The target is a CENP-V/GFA domain-containing protein from leotiomyceta.

Target sequence: MEGTCLCGAVTVTINDSELFSRPRGHLCHCLNCRKTASSAFGSNLAIESEKVTIKGAENMNVYADYDTTSGKCVRRHFCKTCGNPIQSIAEAYPGKTILKMGIFEKVMTPEWESFVKDRHPWISGLEGAVQFKAESGGEKV

Starting antibody Fv, with VH and VL each numbered sequentially: VH: EVQLLESGGGLVQPGGSLRLSCAASGLTFSESDMTWVRQAPGKGLEWVSGIESYEGLTYYADSVKGRFTISRDNSKNTLYLQMNSLRAEDTAVYYCAKDDHDKGYFDYWGQGTLVTVSS VL: DIQMTQSPSSLSASVGDRVTITCRSSQGVRKGVAWYQQKPEKAPQSLIYAADKLPSGVPSRFSGSGSGTDFTLTISNLQPEDFATYYCQQRARYPETFGGGTKVEIK

Predicted complex (target, then binder):
């Protein structure tokens, strides 16, 4: 499955034959994800970095964000031409990249939502998705 | 016992070239982000260039962009800085350092190698 | 590029003093600031990361604070080994620029 940034300078290919049979996507409602997605929430896929090929990676820049709930850095990659978010690298997901799923035409159904304590009150929780109050894998709601 | 050892410094004329090396031991080099920082005599620190372990992405200060090339050889645990079109203002001690991006600091530094650009 | 304006450029202090060094970024860097200590003819050493966190082994008399554009390094009980040059660095965006340095000298 292939996605591109708005201007086409960065192309991301997901090389996983089980991508839709074993979904791993999630929504994140924290303010940092809302800001970086420029949206009511972030739409993410945490996937093994070796399954991802990035063409035009030299056209990305990085914003290293140290103001996170864990206190650890999240390195936010974006296209330096059009500003489109591409991926994040975070210690919470070792060996993985957090793809920003807005660059893809087809997105698998998210399995969980994180930081639902920050979800806008006019947004309902996704039916069937695990609802985490804050960090993925933490306290459920 | 992480050790970083720079070499390849010396005297060079303006317009010349040098290649700096940084030999690393005591760490998993292929998984390490690496950087070059320089310090002109009697002056402050200047970030020069960085190379990530992921995808080999490289970044440069504006003062060296287009003239310097950072690279790595994971089979030799060695970081390189190819410096071309050298200028007098490139005269400095050049440090290599391991970049701990998760914490946001350089956790290991080499001793430095002196590059002098003089006619 | 993000400029880091560090002040003062030098200061004189006595053992036991409380000293404060400031650093201001030209753009918001959130908590993406590190502080370094450098003694003469030595490589720098990390002192503070993520604006206010101490690496293991750094004495608790060192503290950092700030977010956004204004950052402070404080040494609350200056010791003889603390006479050195201190640098801030923004780590939020490439190029990861340093401040101009503050030399702390014995009075």
């Amino acid at each position: 499955m292939e996605g591109t940034c708005l201007c086409g300078a960065v192309t991301v290919t997901i090389n996983d034959s089980e991508l839709f049979s074993r979904p791993r996507g999630h929504l994140c409602h924290c303010l940092n994800c809302r800001k970086t997605a420029s949206s009511a929430f972030g739409s993410n896929l945490a996937i093994e970095s070796e399954k991802v090929t990035i063409k035009g990676a030299e056209n990305m820049n990085v914003y290293a964000d140290y103001d996170t709930t864990s206190g650890k850095c999240v390195r936010r990659h974006f296209c330096k031409t059009c500003g489109n978010p591409i991926q994040s690298i975070a210690e919470a997901y070792p060996g993985k990249t957090i793809l920003k799923m807005g660059i893809f035409e087809k997105v698998m159904t998210p399995e969980w939502e994180s930081f639902v304590k920050d979800r806008h009150p006019w947004i309902s929780g996704l039916e069937g998705a695990v609802q985490f109050k804050a960090e993925s894998g933490g306290e459920k709601v | 016992e992480v050790q970083l050892l720079e070499s390849g410094g010396g005297l060079v004329q303006p317009g010349g070239s040098l290649r700096l090396s940084c030999a690393a031991s005591g760490l998993t080099f292929s998984e390490s982000d690496m950087t070059w920082v320089r310090q002109a005599p009697g002056k402050g620190l200047e970030w020069v260039s960085g190379i990530e372990s992921y995808e080999g992405l490289t970044y440069y200060a504006d003062s060296v962009k287009g003239r310097f090339t950072i690279s790595r050889d994971n089979s030799k645990n060695t970081l390189y800085l190819q410096m071309n079109s050298l200028r007098a203002e490139d005269t400095a001690v050049y440090y290599c350092a391991k970049d701990d991006h998760d914490k946001g600091y350089f956790d290991y530094w080499g001793q430095g190698t002196l590059v002098t650009v003089s006619s | 590029d993000i400029q880091m304006t560090q002040s003062p450029s030098s200061l004189s202090a006595s053992v036991g003093d409380r000293v404060t060094i400031t650093c201001r970024s030209s753009q918001g860097v959130r908590k993406g600031v590190a502080w370094y200590q450098q003694k003469p003819e030595k490589a720098p050493q990390s002192l503070i990361y993520a604006a206010d966190k101490l690496p293991s082994g750094v004495p608790s008399r060192f503290s950092g604070s700030g977010s956004g554009t204004d950052f402070t390094l404080t040494i609350s009980n200056l010791q003889p080994e603390d006479f050195a040059t201190y640098y801030c660095q923004q780590r939020a965006r490439y190029p990861e620029t340093f401040g101009g340095g503050t030399k702390v000298e014995i009075k």

Every structure and outcome here is a computed prediction, and none is a measurement.

Problem: What does VL R93L, in CDR-L3, do to the starting design?

Solution: The mutant is predicted to bind more tightly and becomes the incumbent. Arginine only grazes target V62, whereas leucine rests against target Y63 and F78. These aromatic rings probably suit a compact hydrocarbon better than a long, charged side chain.

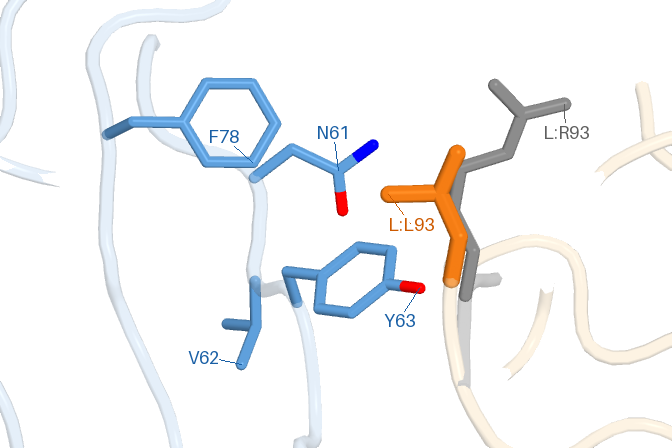
VL R93L near target V62, Y63 and F78, with the old side chain gray, the new one orange and target residues blue. Dashes in these pictures mark polar contacts in a single prediction; the text follows the consensus of the predictions, so the two can differ.

Problem: How does VH H101W, in CDR-H3, compare with the incumbent?

Solution: Predicted binding is about the same, so the incumbent stays. Tryptophan keeps the backbone hydrogen bond to target Y66 and still lies against target R75. Histidine's hydrogen bond to that arginine disappears while VH D33 gains a salt bridge to it, perhaps an even trade.

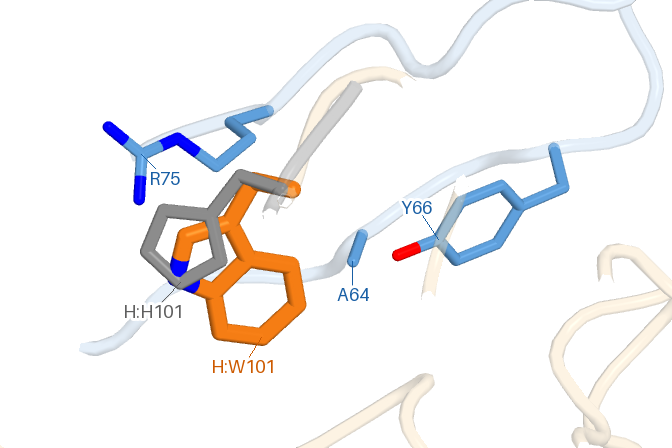
VH H101W with target A64, Y66 and R75.

Problem: What follows from VH G104S, in the same loop?

Solution: The mutant is less likely to bind, by the model, and is dropped. Serine presses on target Y66, which glycine only skims. But VL G28 loses its backbone hydrogen bond to target Y63, VL L93 loses contact with that tyrosine, and VL R30 leaves target D65. Even a small side chain here may unsettle the neighboring VL loops.

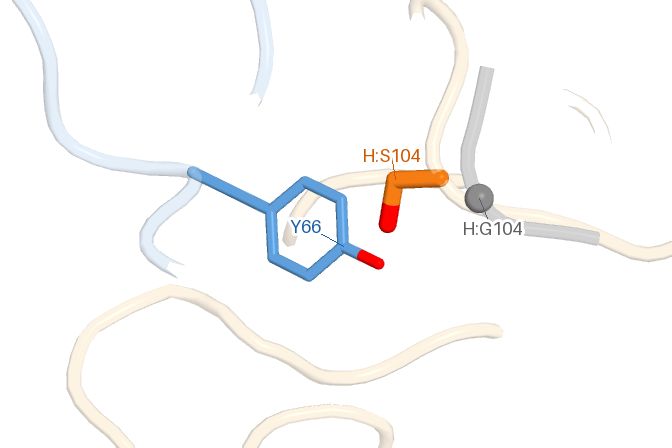
VH G104S beside target Y66.

Problem: What is the effect of VH L57F, in CDR-H2?

Solution: The model sees no real change, and leucine stays. Leucine contacts target A57, and phenylalanine additionally reaches target M60 and H77. The contacts do not explain why this wider reach brings no benefit.

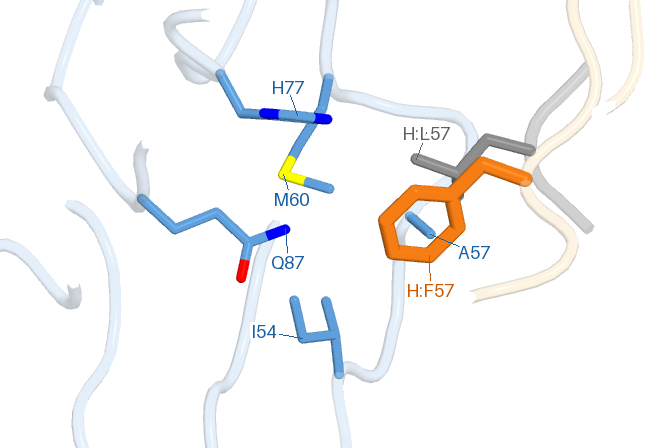
VH L57F among target A57, M60 and H77.

Problem: How does VH H101I with VL V29I/R91L fare?

Solution: This mutant is far less likely to bind, by the model, and is discarded. No reliable bound arrangement emerges, so the new contacts are unknown. In the incumbent, VH H101 hydrogen-bonds to target Y66 and R75, while VL V29 brushes target Y63 and VL R91 brushes target A64 and Y66. Losing the histidine's interactions could matter, but the substitutions cannot be separated.

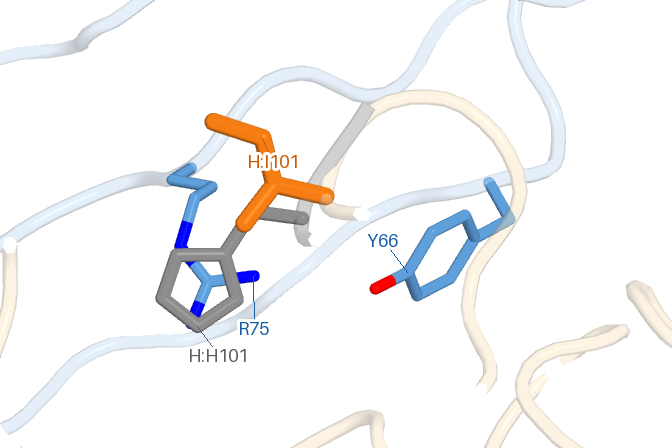
VH H101I with target Y66 and R75.

Problem: What happens with VH E55L, in CDR-H2?

Solution: Predicted binding is stronger, and this is the new incumbent. Glutamate makes only glancing contact with target S49 and V52, while leucine settles against target I54. A largely nonpolar patch offers a carboxylate little in return for shedding water, which plausibly explains the gain.

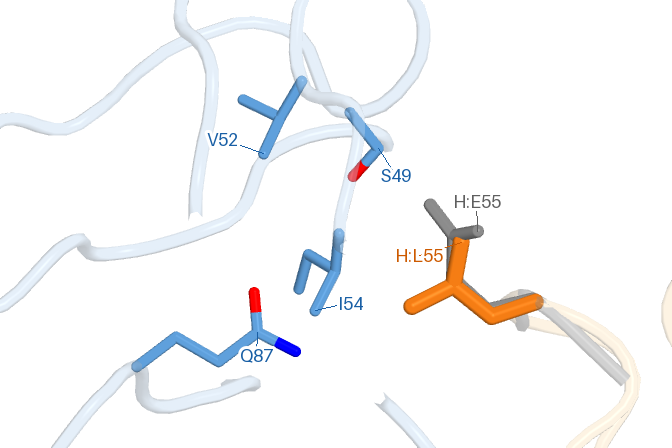
VH E55L near target S49, V52 and I54.

Problem: What does VH H101W do now that VH L55 is present?

Solution: Predicted binding again holds roughly level, and the incumbent stands. Tryptophan preserves histidine's contacts with target Y66 and R75 and adds target A64, and VH D33 again pairs with the arginine. Possibly offsetting this, VH Y54 no longer leans on target Q87, and VL Y94 loses its hydrogen bond to target R75.

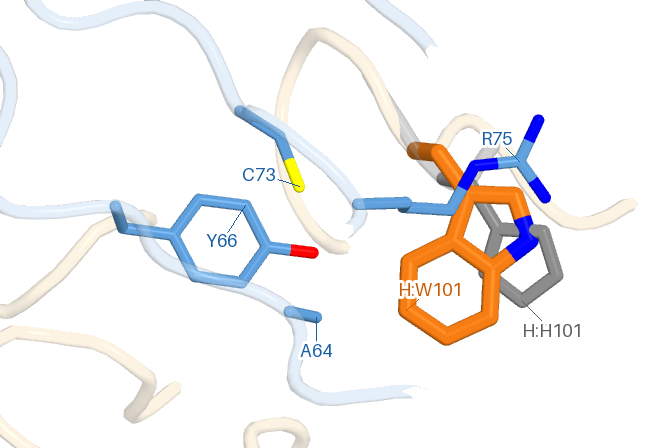
VH H101W alongside target A64, Y66 and R75.

Problem: What comes of VH L55F with VL G32V/Y94H?

Solution: The mutant is predicted to bind more weakly and is set aside. VH F55 spreads beyond target I54 to S49, V52, Q87, I89 and T97, and VL V32 firms up a faint contact with target Y66. VL H94 stays against target V62 but exchanges tyrosine's hydrogen bond to target R75 for a backbone one to target N61. Meanwhile VH Y54 loses its hydrogen bond to target Q87. The added bulk may displace neighbors, though no single substitution can be blamed.

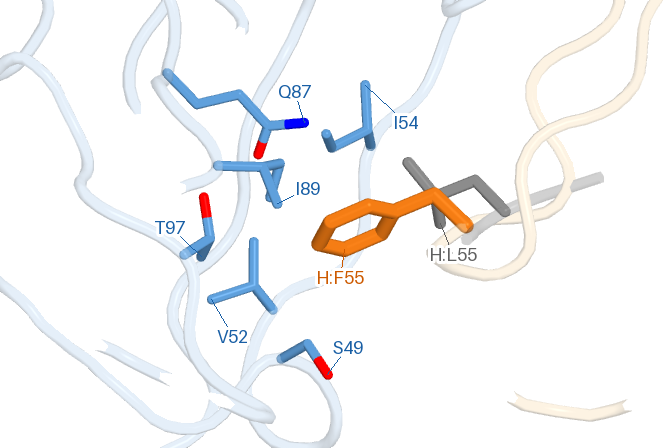
VH L55F among target V52, I54, Q87 and I89.

Problem: How does VH D33W/H101W with VL R91G compare?

Solution: It is more likely to bind, by the model, and takes over as incumbent. In CDR-H1, VH D33 has no steady partner, but W33 lies against target R75 and I89. VH W101 moves the backbone hydrogen bond from target Y66 to R75 and also covers target I89, A90 and E91. VL position 91 touches the target only lightly, before and after. VH E52 gives up its salt bridge to target R75 and hydrogen-bonds to target H77.

Indole rings suit both arginine's flat, charged group and isoleucine's hydrocarbon, and glycine may make room for them. Since VH H101W alone is neutral, the gain appears to need one or both accompanying substitutions.

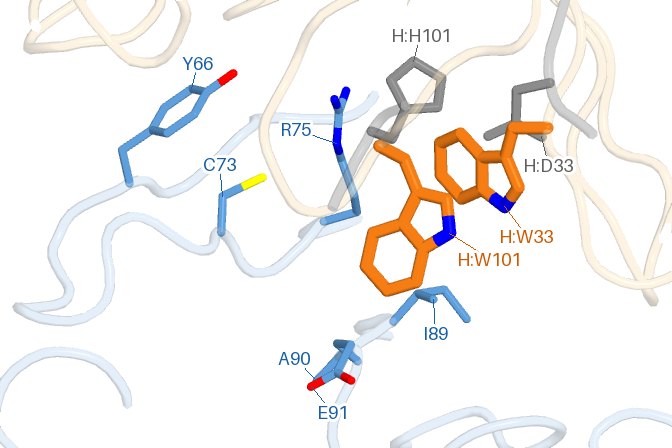
VH D33W/H101W around target R75, I89, A90 and E91.

Problem: What results from VH Y59H/Y105R with VL A92L?

Solution: Predicted binding strengthens, and all these substitutions pass into the incumbent. VL L92 keeps alanine's backbone-to-backbone hydrogen bond with target A64 and adds nonpolar contact with target Y63. VH H59 sits more loosely on target V62 than tyrosine does, and VH position 105 has no steady partner either way. Elsewhere, VH D102 gains contact with target K72 and VL A50 leaves target Y66. The leucine is a plausible contributor, but it is not tested alone.

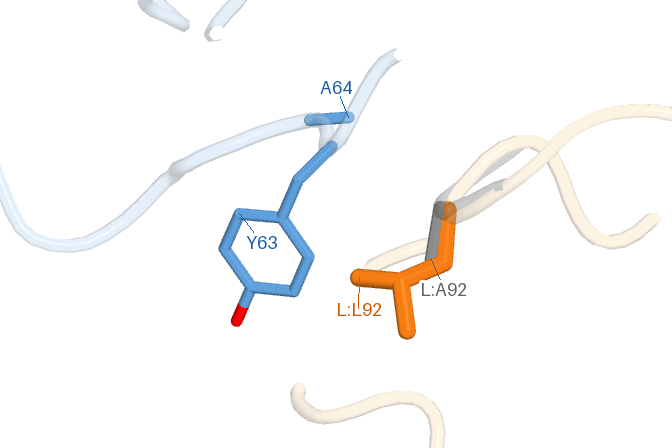
VL A92L beside target Y63 and A64.

Problem: Where does VH E52W/Y54T with VL R30N lead?

Solution: Predicted binding is much weaker, so the incumbent remains. VH W52 touches target I89 but gives up glutamate's hydrogen bond to target H77. VH T54 loses tyrosine's contact with target G95 and just reaches target S49. VL position 30 stays marginal, near target Y63 and D67. VH W33 also leaves target I89, and VH W101 loses its backbone hydrogen bond to target R75, suggesting that the new ring crowds the existing tryptophans.

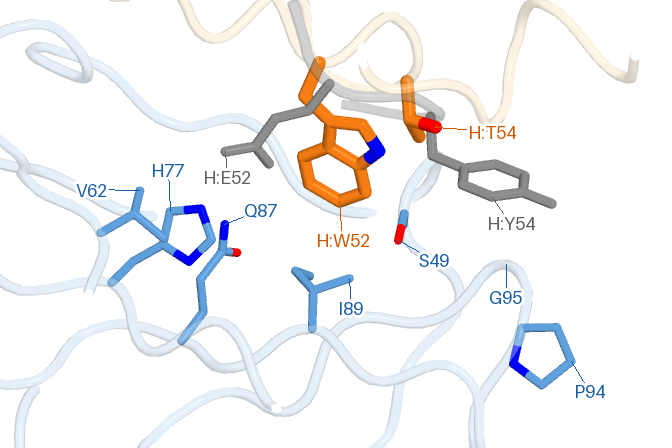
VH E52W/Y54T near target S49, H77, I89 and G95.

Problem: What about VH L55T with VL L92I/Y94F?

Solution: The model expects weaker binding, and the mutant is not kept. VH L55, by now resting on target S49 and V52, gives way to a threonine that contacts target I89 instead. VL I92 retains leucine's contacts and adds target Y66, while VL F94 keeps tyrosine's contacts with target N61 and V62. The shorter, more polar threonine is a reasonable suspect, though its effect is not isolated.

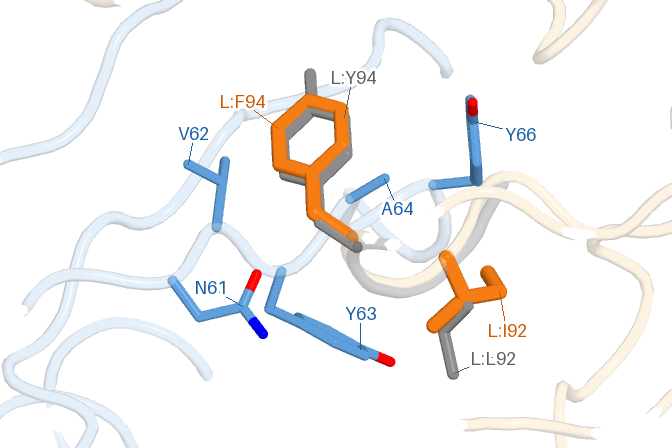
VL L92I/Y94F along target N61, V62, Y63, A64 and Y66.

Problem: How does the design respond to VH Y54L with VL G32R/L93F?

Solution: It is predicted to bind far more weakly, and the incumbent is retained. Each new side chain touches more of the target: VH L54 adds S49, I89 and K96 to G95, VL R32 presses on Y66, and VL F93 adds N61 to Y63 and F78. However, VH W33 parts from target I89, VH L55 parts from target V52, and VH W101 loses its backbone hydrogen bond to target R75. The new contacts seem to come at the expense of better ones.

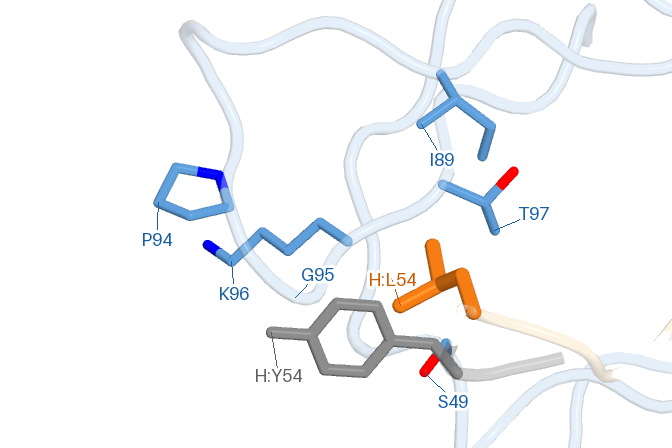
VH Y54L among target S49, I89, G95 and K96.

Problem: What does VL L93S do on its own?

Solution: The mutant is less likely to bind, by the model, so leucine stays. Serine abandons target Y63 and F78 and merely brushes target V62, much as the original arginine does. VH D102 also loses contact with target K72. This suggests that leucine's value lies in covering the aromatic patch, beyond simply removing a charge.

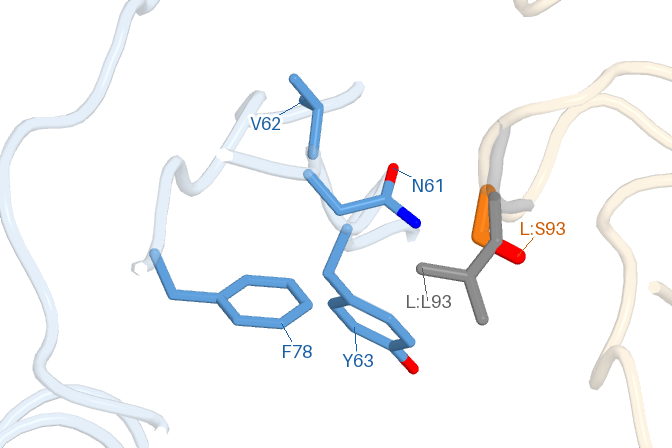
VL L93S near target V62, Y63 and F78.

Problem: What is the outcome of VH L57G with VL R30P/G32R?

Solution: Predicted binding falls sharply, and the incumbent holds. VH G57 loses leucine's light contacts with target M60, H77 and Q87, and VL P30 loses arginine's with target D67. VL R32 meets target A64, where glycine skims target Y66. The antibody shifts on the target, pulling VH W33, E52 and Y54 away from target I89, H77 and G95, respectively. Glycine and proline both alter loop flexibility, which may contribute, but the cause is unresolved.

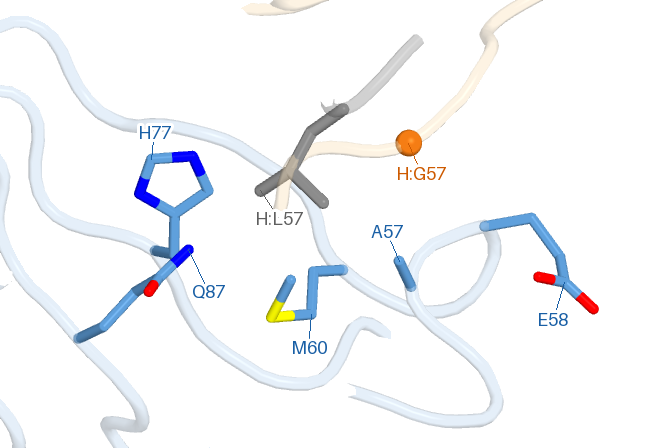
VH L57G near target A57, E58, M60 and H77.

The best design overall carries VH D33W/E55L/Y59H/H101W/Y105R and VL R91G/A92L/R93L. It is far more likely to bind than the start, by the model, and its interface is predicted with confidence.

Final sequence: VH: EVQLLESGGGLVQPGGSLRLSCAASGLTFSESWMTWVRQAPGKGLEWVSGIESYLGLTHYADSVKGRFTISRDNSKNTLYLQMNSLRAEDTAVYYCAKDDWDKGRFDYWGQGTLVTVSS VL: DIQMTQSPSSLSASVGDRVTITCRSSQGVRKGVAWYQQKPEKAPQSLIYAADKLPSGVPSRFSGSGSGTDFTLTISNLQPEDFATYYCQQGLLYPETFGGGTKVEIK

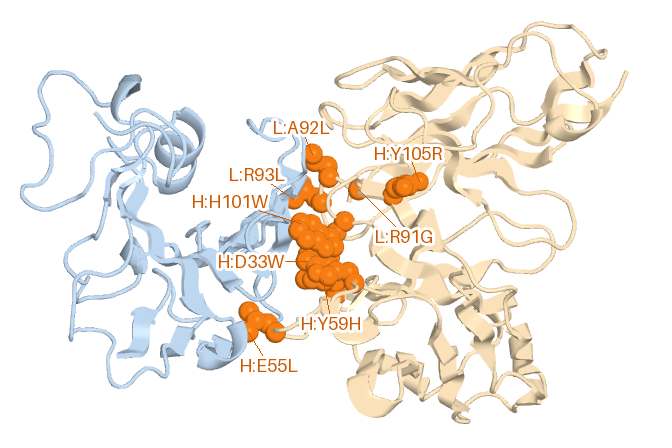
The final complex, with the target pale blue, the antibody pale orange and side chains that differ from the start as orange spheres.

The predictions favor medium-sized nonpolar side chains on this target's hydrophobic patches. The clearest cases are leucine at VL 93 against target Y63 and F78, and leucine at VH 55 near target V52. Tryptophans at VH 33 and 101 around target R75 and I89, and leucine at VL 92 against target Y63, are supported only within combinations.

Polar anchors complete the modelled interface. VH E52 hydrogen-bonds to target H77, and VH D102 forms a salt bridge with target K72. Backbone hydrogen bonds join VH D102, VL L92 and VL Y94 to target C73, A64 and N61, respectively.

The predictions disfavor arginine or serine at VL 93, glutamate at VH 55 and serine in place of VH G104. More tentatively, they argue against replacing VH E52, VH Y54 or VL G32, since every combination that does so fares worse. Above all, they disfavor extra contact that comes at the cost of the tryptophans' hold on target R75 and I89.